Biochemist: The target is a shikimate kinase from Planctomycetota: MNIILMGYRGSGKTSIGKKIADQTWKDFVDTDTEVVKRFDGRSIADIWETDGEPAFRAAEVEVAKQCLGRDNHVIALGGGTVMQDGVADLVKAAPDAIRIYLNCKPAVLAERIAADAASTAARPSLTGTAAASSVEEITAVLEERDPVYKDVADVVFDVSYVDIPAAVAYLTRHHL

The starting design is an 80-residue minibinder: MILYRDLSEEKQAAVIAALELVYGEDFDADDLEDLEAEPFAEEDGKTAVEFYLEDTDEFFGVFFDADGSPTSAYSASEEQ

This is the structural model for those sequences.
């Protein structure tokens, strides 16, 4: 069984996902990390600047297909990956999987992204560099993404007011 | 399984505060008296209480530290 985690950056996909993988004897993969490997470890910002956004998005689709074809994994999907052509359908149709949307209030996401300055510096803004972590920017992006995450997910889990141990406890109790 | 009214007064107040925080609206303790509460423990000595909210078809939970203070709250739905 695969566990597929979706959500905006800062929702805890990596931290929650790694903890779940350890407890369930599964491997962990982050699709953004796998995309970066295809570009020799360059930052996402550098990839967009040098190779362009279309090349990054094409790699996202290819990586998603490869990760979804794995078994016994926790798969953290990159925040925009589910929006790319055909990926939502592939995730929804994935056999022997549970699809979890880690939902989070924009204000909380903004705070978590700011606290993780290294991760923020490594990723391009979806709407602009100066406003990438503002509450207004996150709200605008989620207005588009939220319906897609909810349509694909088996579980919508609000992580706004949980720590990682609490999130893992709920998911383990109900789904794992 | 216990009921909301079986919780300590401090935990009852914490559940109301957590509901108001998570859902952004006021809640009346009188409306919760007979709500089924599922207590459980975490491995690190923390405790939790979970409720099923029929109106929203959601699970709602609150975690407590060893002193009984609330530390986390969540809501989750389990269908498309």
């Amino acid at each position: 069984m695969n566990i597929i985690l979706m959500g905006y950056r800062g929702s805890g996909k990596t931290s929650i996902g790694k903890k779940i993988a350890d407890q369930t004897w599964k491997d962990f993969v982050d699709t953004d990390t796998e995309v970066v490997k295809r570009f020799d470890g360059r930052s996402i910002a550098d990839i967009w600047e040098t190779d362009g956004e279309p090349a990054f998005r094409a790699a996202e689709v290819e990586v998603a297909k490869q990760c979804l074809g794995r078994d016994n994994h926790v798969i953290a999907l990159g925040g925009g990956t589910v929006m790319q052509d055909g990926v939502a359908d592939l995730v929804k149709a994935a056999p022997d999987a549970i699809r979890i949307y880690l939902n989070c209030k924009p204000a909380v996401l903004a705070e978590r992204i700011a606290a993780d300055a290294a991760s923020t510096a490594a990723r391009p803004s979806l709407t602009g560099t100066a406003a990438a972590s503002s509450v207004e920017e996150i709200t605008a992006v989620l207005e588009e993404r939220d319906p897609v995450y909810k349509d694909v997910a088996d579980v919508v889990f609000d992580v706004s007011y949980v720590d990682i141990p609490a999130a893992v406890a709920y998911l383990t109790r109900h789904h794992l | 399984m216990i009921l909301y009214r079986d919780l300590s007064e401090e935990k009852q107040a914490a559940v109301i505060a957590a509901l108001e925080l998570v859902y952004g609206e006021d809640f009346d303790a009188d409306d919760l008296e007979d709500l089924e509460a599922e207590p459980f423990a975490e491995e690190d000595g923390k405790t939790a209480v979970e409720f099923y909210l029929e109106d929203t078809d959601e699970f709602f939970g609150v975690f407590f530290d060893a002193d009984g203070s609330p530390t986390s709250a969540y809501s989750a739905s389990e269908e498309q």

How does it sit?

Structural biologist: These complexes are modelled, so structures and binding outcomes alike are predictions, not measurements. The binder's fourth strand pairs, backbone to backbone, with the target between Asp154 and Tyr161. Its sheet covers target Phe157 and the helix bearing Tyr170, Arg173 and His174, while its first helix meets target Tyr161. Each mutant is compared with the template, the best design so far.

Biochemist: Take binder mutations Val22Phe + Ala73Ile + Ala76Gly + Gln80Leu. Val22 touches target Lys105 and Tyr161, Ala73 pairs with Tyr161, Ala76 lies against Phe157 and Tyr170, and Gln80 has no steady partner.

Structural biologist: The calculation strongly disfavors it, and no reliable pose emerges. Added bulk near target Tyr161 and a flexible glycine within the strand are both plausible causes.

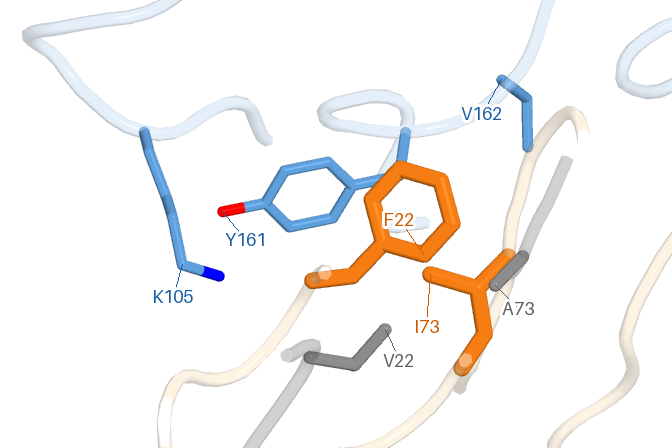
Val22Phe and Ala73Ile, overlaid on the template's pose near target Lys105 and Tyr161, with old side chains gray, new ones orange and target residues blue. Each close-up shows one of several predicted models, with close polar atoms joined by dashes; the text goes by what most predictions agree on, which may be fewer bonds.

Biochemist: What about Glu38Ile + Glu50Asn + Ala76Val + Glu79Arg? Glu38 salt-bridges target Arg173, Glu50 hydrogen-bonds His174, Ala76 meets Phe157 and Tyr170, and Glu79 pairs with Asp154.

Structural biologist: The modelled interaction gets much weaker. Ile38 loses the bridge and Asn50 only grazes the target, though Val76 keeps its packing and Arg79 adds a bond to target Asp151's backbone. Removing two carboxylates near target Arg173 and His174 probably hurts.

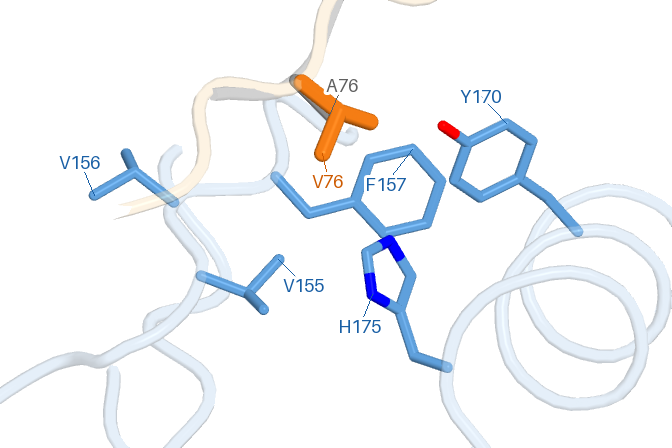
Ala76Val beside target Phe157 and Tyr170.

Biochemist: And Glu38Ala + Glu42Val + Ala73Met + Tyr74Glu? Glu38 bridges target Arg173, Glu42 brushes Ala169, Ala73 pairs with Tyr161, and Tyr74 rests on Phe157 and Tyr170.

Structural biologist: The predicted effect is strongly negative, with no dependable pose. I suspect position 74, where a charge replaces a ring against the target's aromatic patch.

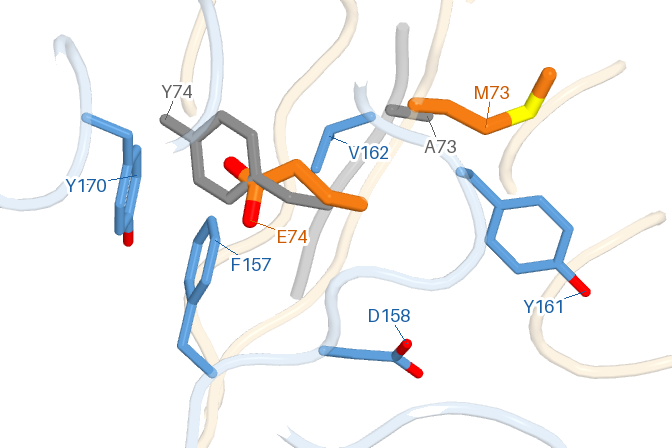
Tyr74Glu and Ala73Met near target Phe157, Tyr161 and Tyr170.

Biochemist: Ser75 and Ser77 make backbone bonds to target Asp158 and Val156. What does Ser75Phe + Ser77Asn do?

Structural biologist: It is disfavored by the calculation. Both pairings disappear, as do binder Val22's bond to target Lys105 and binder Glu78's hold on His175. Side chains can evidently unsettle backbone pairing; asparagine's poor fit to strands may contribute.

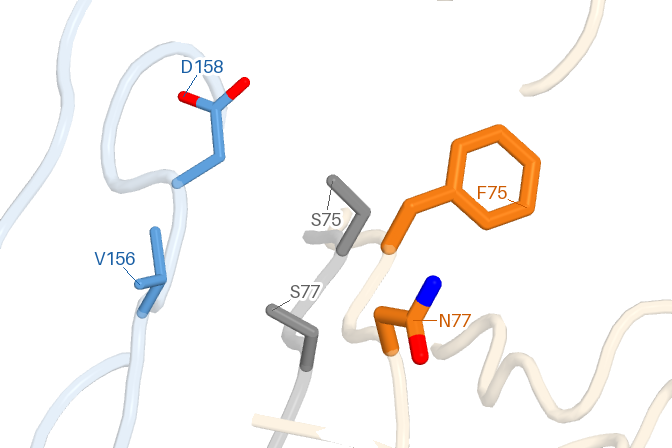
Ser75Phe and Ser77Asn opposite target Asp158 and Val156.

Biochemist: How about Leu19Tyr + Ser72Gln + Glu79Gln? Leu19 has no steady contact, Ser72 touches target Val162 and bonds to Asp163's backbone, and Glu79 pairs with Asp154.

Structural biologist: The modelled interaction gets stronger, and this becomes the template. Both glutamines keep the old bonds and add packing, Gln72 on target Asp163 and Gln79 on Ala153, Asp154 and Val156. Tyr19 stays off the interface. Shedding a negative charge beside target Asp154 may help, though no mutation is isolated.

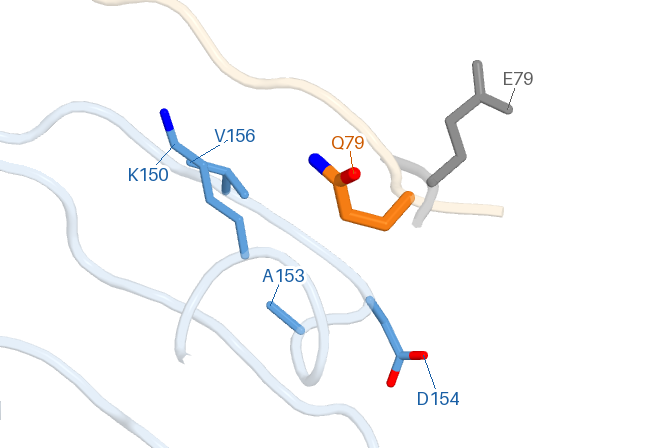
Glu79Gln near target Ala153, Asp154 and Val156.

Biochemist: Consider Leu21Phe + Phe63Met + Gln72Arg + Ala73Val. Leu21 and Ala73 meet target Tyr161, Phe63 meets Ala166, and Gln72 lies along Val162 and Asp163.

Structural biologist: That is heavily disfavored by the calculation, which finds no convincing pose. Larger residues at 21 and 73 might together crowd target Tyr161.

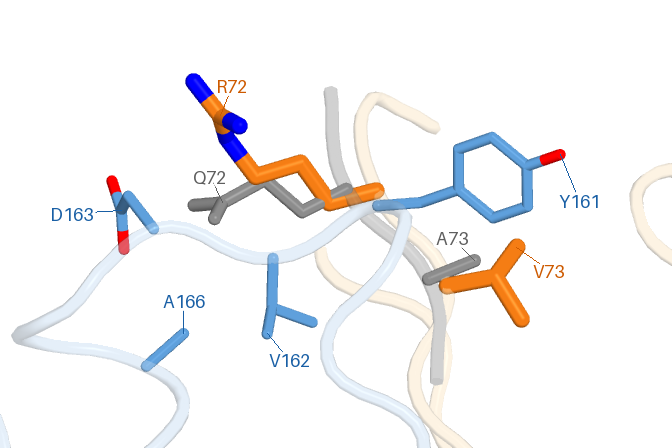
Gln72Arg and Ala73Val by target Tyr161, Val162 and Asp163.

Biochemist: And Phe40Met + Glu50Asp? Phe40 leans on target Arg173. Glu50 now salt-bridges Arg173, besides bonding to and packing against His174.

Structural biologist: The predicted effect is large and negative. Yet Met40 still meets the arginine, and Asp50 keeps both polar links, losing only the packing on target His174. Glutamate's extra reach may matter, but the contacts hardly explain so big a drop.

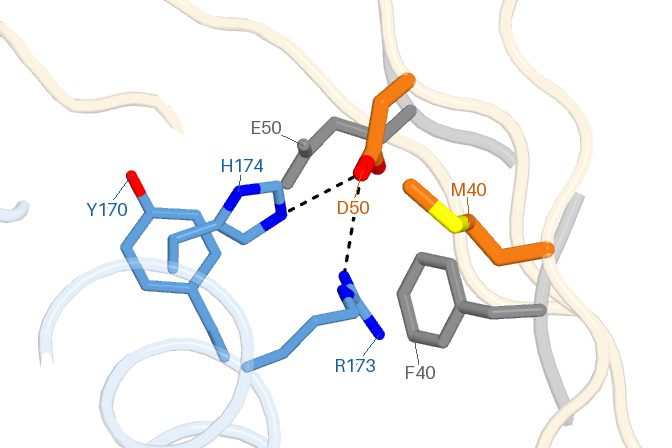
Glu50Asp and Phe40Met near target Arg173 and His174.

Biochemist: What of Leu21Lys + Gln72Phe + Ala73Ile + Ala76Leu? Leu21 and Ala73 contact target Tyr161, Gln72 contacts Val162 and Asp163, and Ala76 contacts Phe157 and Tyr170.

Structural biologist: The modelled interaction gets far weaker, and the pose is uncertain. Phenylalanine cannot make a side-chain hydrogen bond, and leucine may overfill the space at 76.

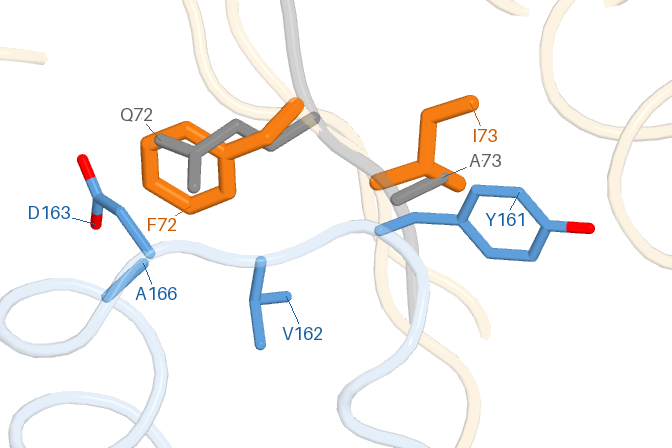
Gln72Phe and Ala73Ile near target Tyr161, Val162 and Asp163.

Biochemist: Take Leu21Val + Phe40Arg + Glu58Thr + Ser77Gln. Leu21 touches target Tyr161, Phe40 touches Arg173, Ser77 pairs with Val156, and Glu58 has no regular partner.

Structural biologist: The calculation favors it, so it is the new template. Those contacts persist, although Arg40 puts a like charge beside target Arg173. Binder Val22 regains packing on Tyr161, and binder Gln79 bonds to target Lys150's backbone. Perhaps threonine and glutamine steady the sheet; the credit cannot be divided.

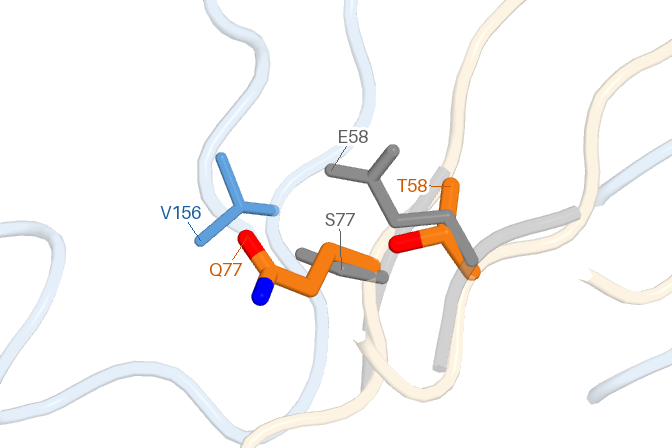
Ser77Gln and Glu58Thr, shown with target Val156.

Biochemist: And Val22Glu + Ala73Pro? Val22 bonds to target Lys105 and lies against Tyr161, with which Ala73 pairs.

Structural biologist: The predicted effect is sharply negative, without a trustworthy pose. Proline lacks the amide hydrogen used in strand pairing, and glutamate probably suits a greasy contact poorly.

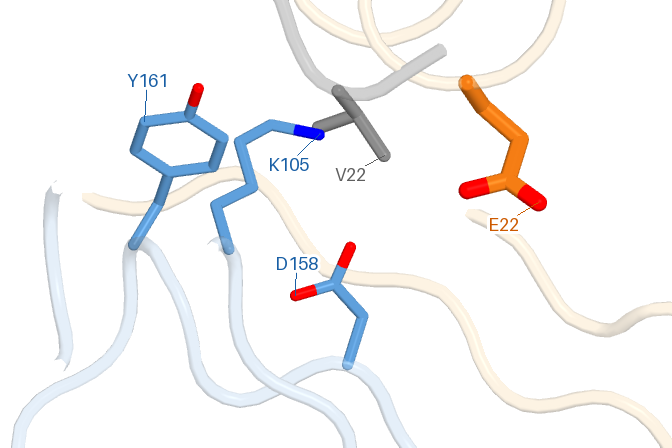
Val22Glu near target Lys105, Asp158 and Tyr161.

Biochemist: What about Val21Ile + Ala73Met? Val21 rests against target Tyr161, and Ala73 pairs with its backbone.

Structural biologist: The modelled interaction is essentially unchanged, and the template stays. Both contacts survive, and Met73 adds packing on that tyrosine. A flexible side chain apparently fits here, so the earlier mutant containing Met73 likely suffered from its other mutations.

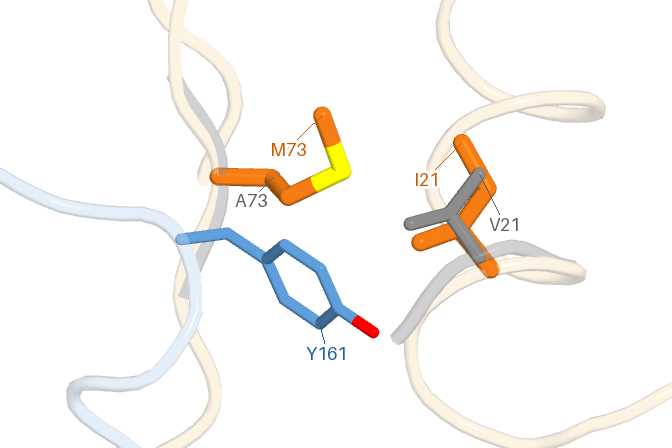
Ala73Met and Val21Ile beside target Tyr161.

Biochemist: Consider Phe59Leu + Tyr74Asn + Glu78Asn. Phe59 covers target Tyr170 and His174. Tyr74 now touches Phe157, Val162 and Tyr170 and hydrogen-bonds Arg173, while Glu78 bonds to His175.

Structural biologist: It is strongly disfavored by the calculation, with no credible pose. Losing two rings probably hollows out the hydrophobic center.

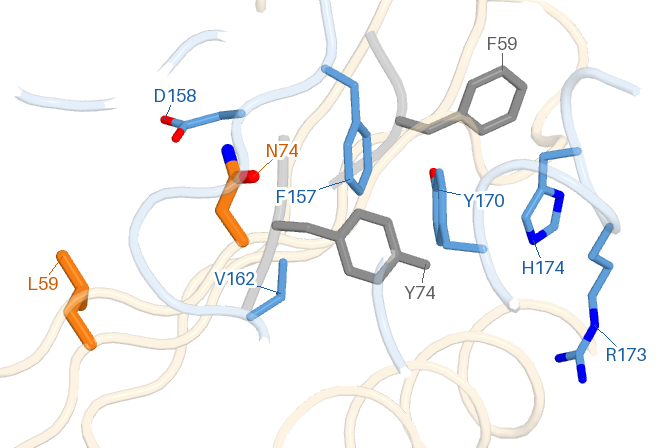
Tyr74Asn and Phe59Leu near target Phe157, Tyr170 and His174.

Biochemist: And Arg40Tyr + Tyr74Ile + Ala76Gly + Glu78Asn? Arg40 meets target Arg173, Tyr74 and Ala76 share Phe157 and Tyr170, and Glu78 bonds to His175.

Structural biologist: The predicted effect is negative. Tyr40 scarcely reaches target Arg173. Ile74 keeps Val162 and Tyr170 but loses Phe157 and the Arg173 bond. Gly76 trades its packing for a backbone bond to Tyr170, while Asn78 retains His175. Uncovering target Phe157 is a likely cost.

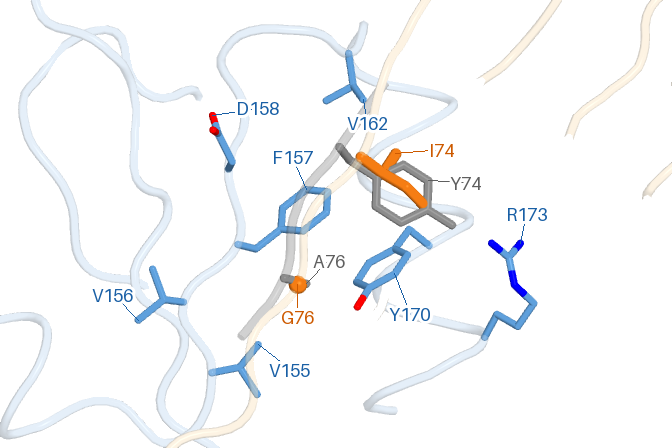
Tyr74Ile and Ala76Gly by target Phe157, Val162 and Tyr170.

Biochemist: Arg40 sits against target Arg173, and Phe63 against Ala166. How does Arg40Asn + Phe63Ile fare?

Structural biologist: The modelled interaction gets stronger, making this the template. Both positions keep their packing. Binder Glu42 now lies on target Ala169 and salt-bridges Arg173, and binder Lys46 bridges target Asp163. Relieved repulsion could explain it, as could a closer fit with the smaller isoleucine.

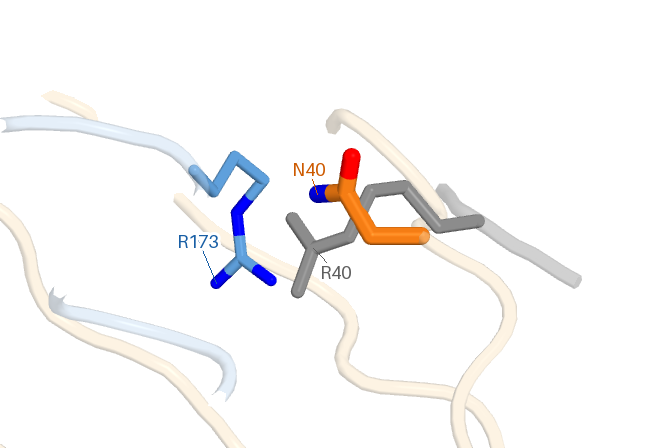
Arg40Asn beside target Arg173.

Biochemist: What about Ile2Val + Glu36Leu + Asn40Arg? Only Asn40 has a steady partner, target Arg173.

Structural biologist: The calculation disfavors it heavily and gives no reliable pose. Renewed repulsion may contribute, but an earlier template tolerated Arg40, so the contacts don't fully explain this.

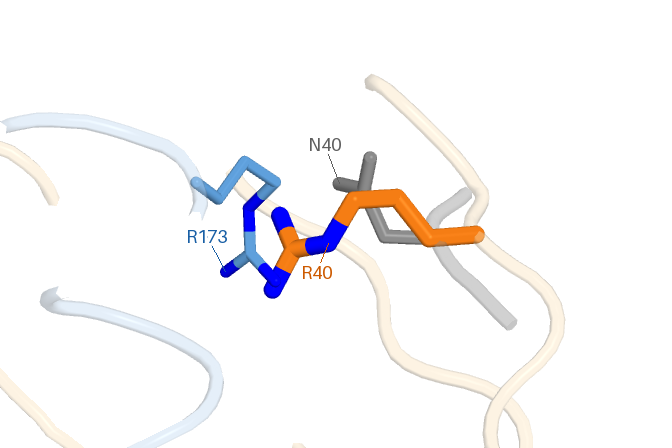
Asn40Arg, overlaid on the template's pose beside target Arg173.

Biochemist: And Asn40Phe + Glu43Asp + Gln77Asn + Gln79Glu? Asn40 meets target Arg173, Glu43 grazes Lys19 and Pro165, Gln77 pairs with Val156, and Gln79 contacts Lys150, Ala153, Asp154 and Val156.

Structural biologist: The predicted effect is strongly negative, and no pose is convincing. Asn77 may again disturb pairing, and Glu79 returns a negative charge beside target Asp154. The starting design had both Phe40 and Glu79, so neither is prohibitive alone.

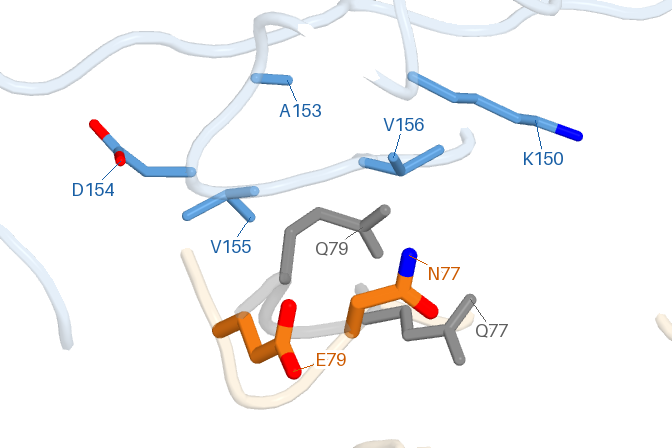
Gln79Glu and Gln77Asn, overlaid on the template's pose near target Lys150, Asp154 and Val156.

Biochemist: Which design comes out best overall?

Structural biologist: The one carrying Leu19Tyr + Leu21Val + Phe40Asn + Glu58Thr + Phe63Ile + Ser72Gln + Ser77Gln + Glu79Gln. Its modelled interaction is much stronger than the starting design's, and its interface is predicted with confidence: MILYRDLSEEKQAAVIAAYEVVYGEDFDADDLEDLEAEPNAEEDGKTAVEFYLEDTDTFFGVIFDADGSPTQAYSAQEQQ

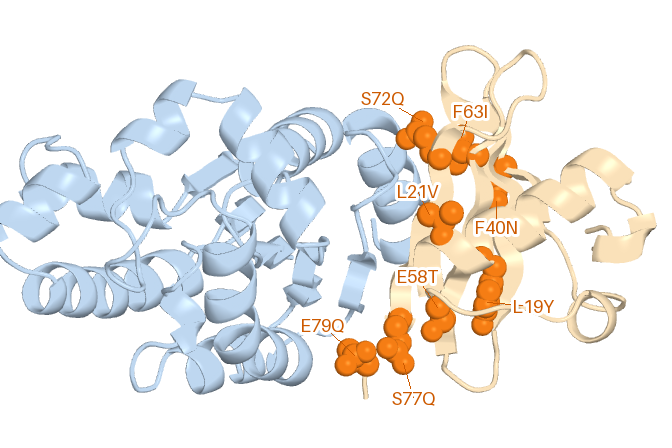
The final complex, with the target pale blue, the binder pale orange and side chains differing from the start as orange spheres.

Biochemist: So what does this target want from a binder?

Structural biologist: Most mutations came in groups, so individual preferences are inferences. The predictions favor an unbroken edge strand, paired with the target through binder positions 73, 75, 77 and 79, with glutamines at 72, 77 and 79. They favor aromatic Tyr74 and Phe59 with small Ala76 over the target's Phe157 and Tyr170 patch, and modest aliphatic side chains at 21 and 22 against target Tyr161 and at 63 against Ala166.

Around that core, they favor complementary charge: binder Glu42 and Glu50 toward target Arg173, neutral Asn40 beside them, and binder Lys46 toward target Asp163. They argue against proline or glycine in the pairing strand, asparagine at 77, replacing Tyr74, shortening Glu50, and piling up bulky side chains around target Tyr161.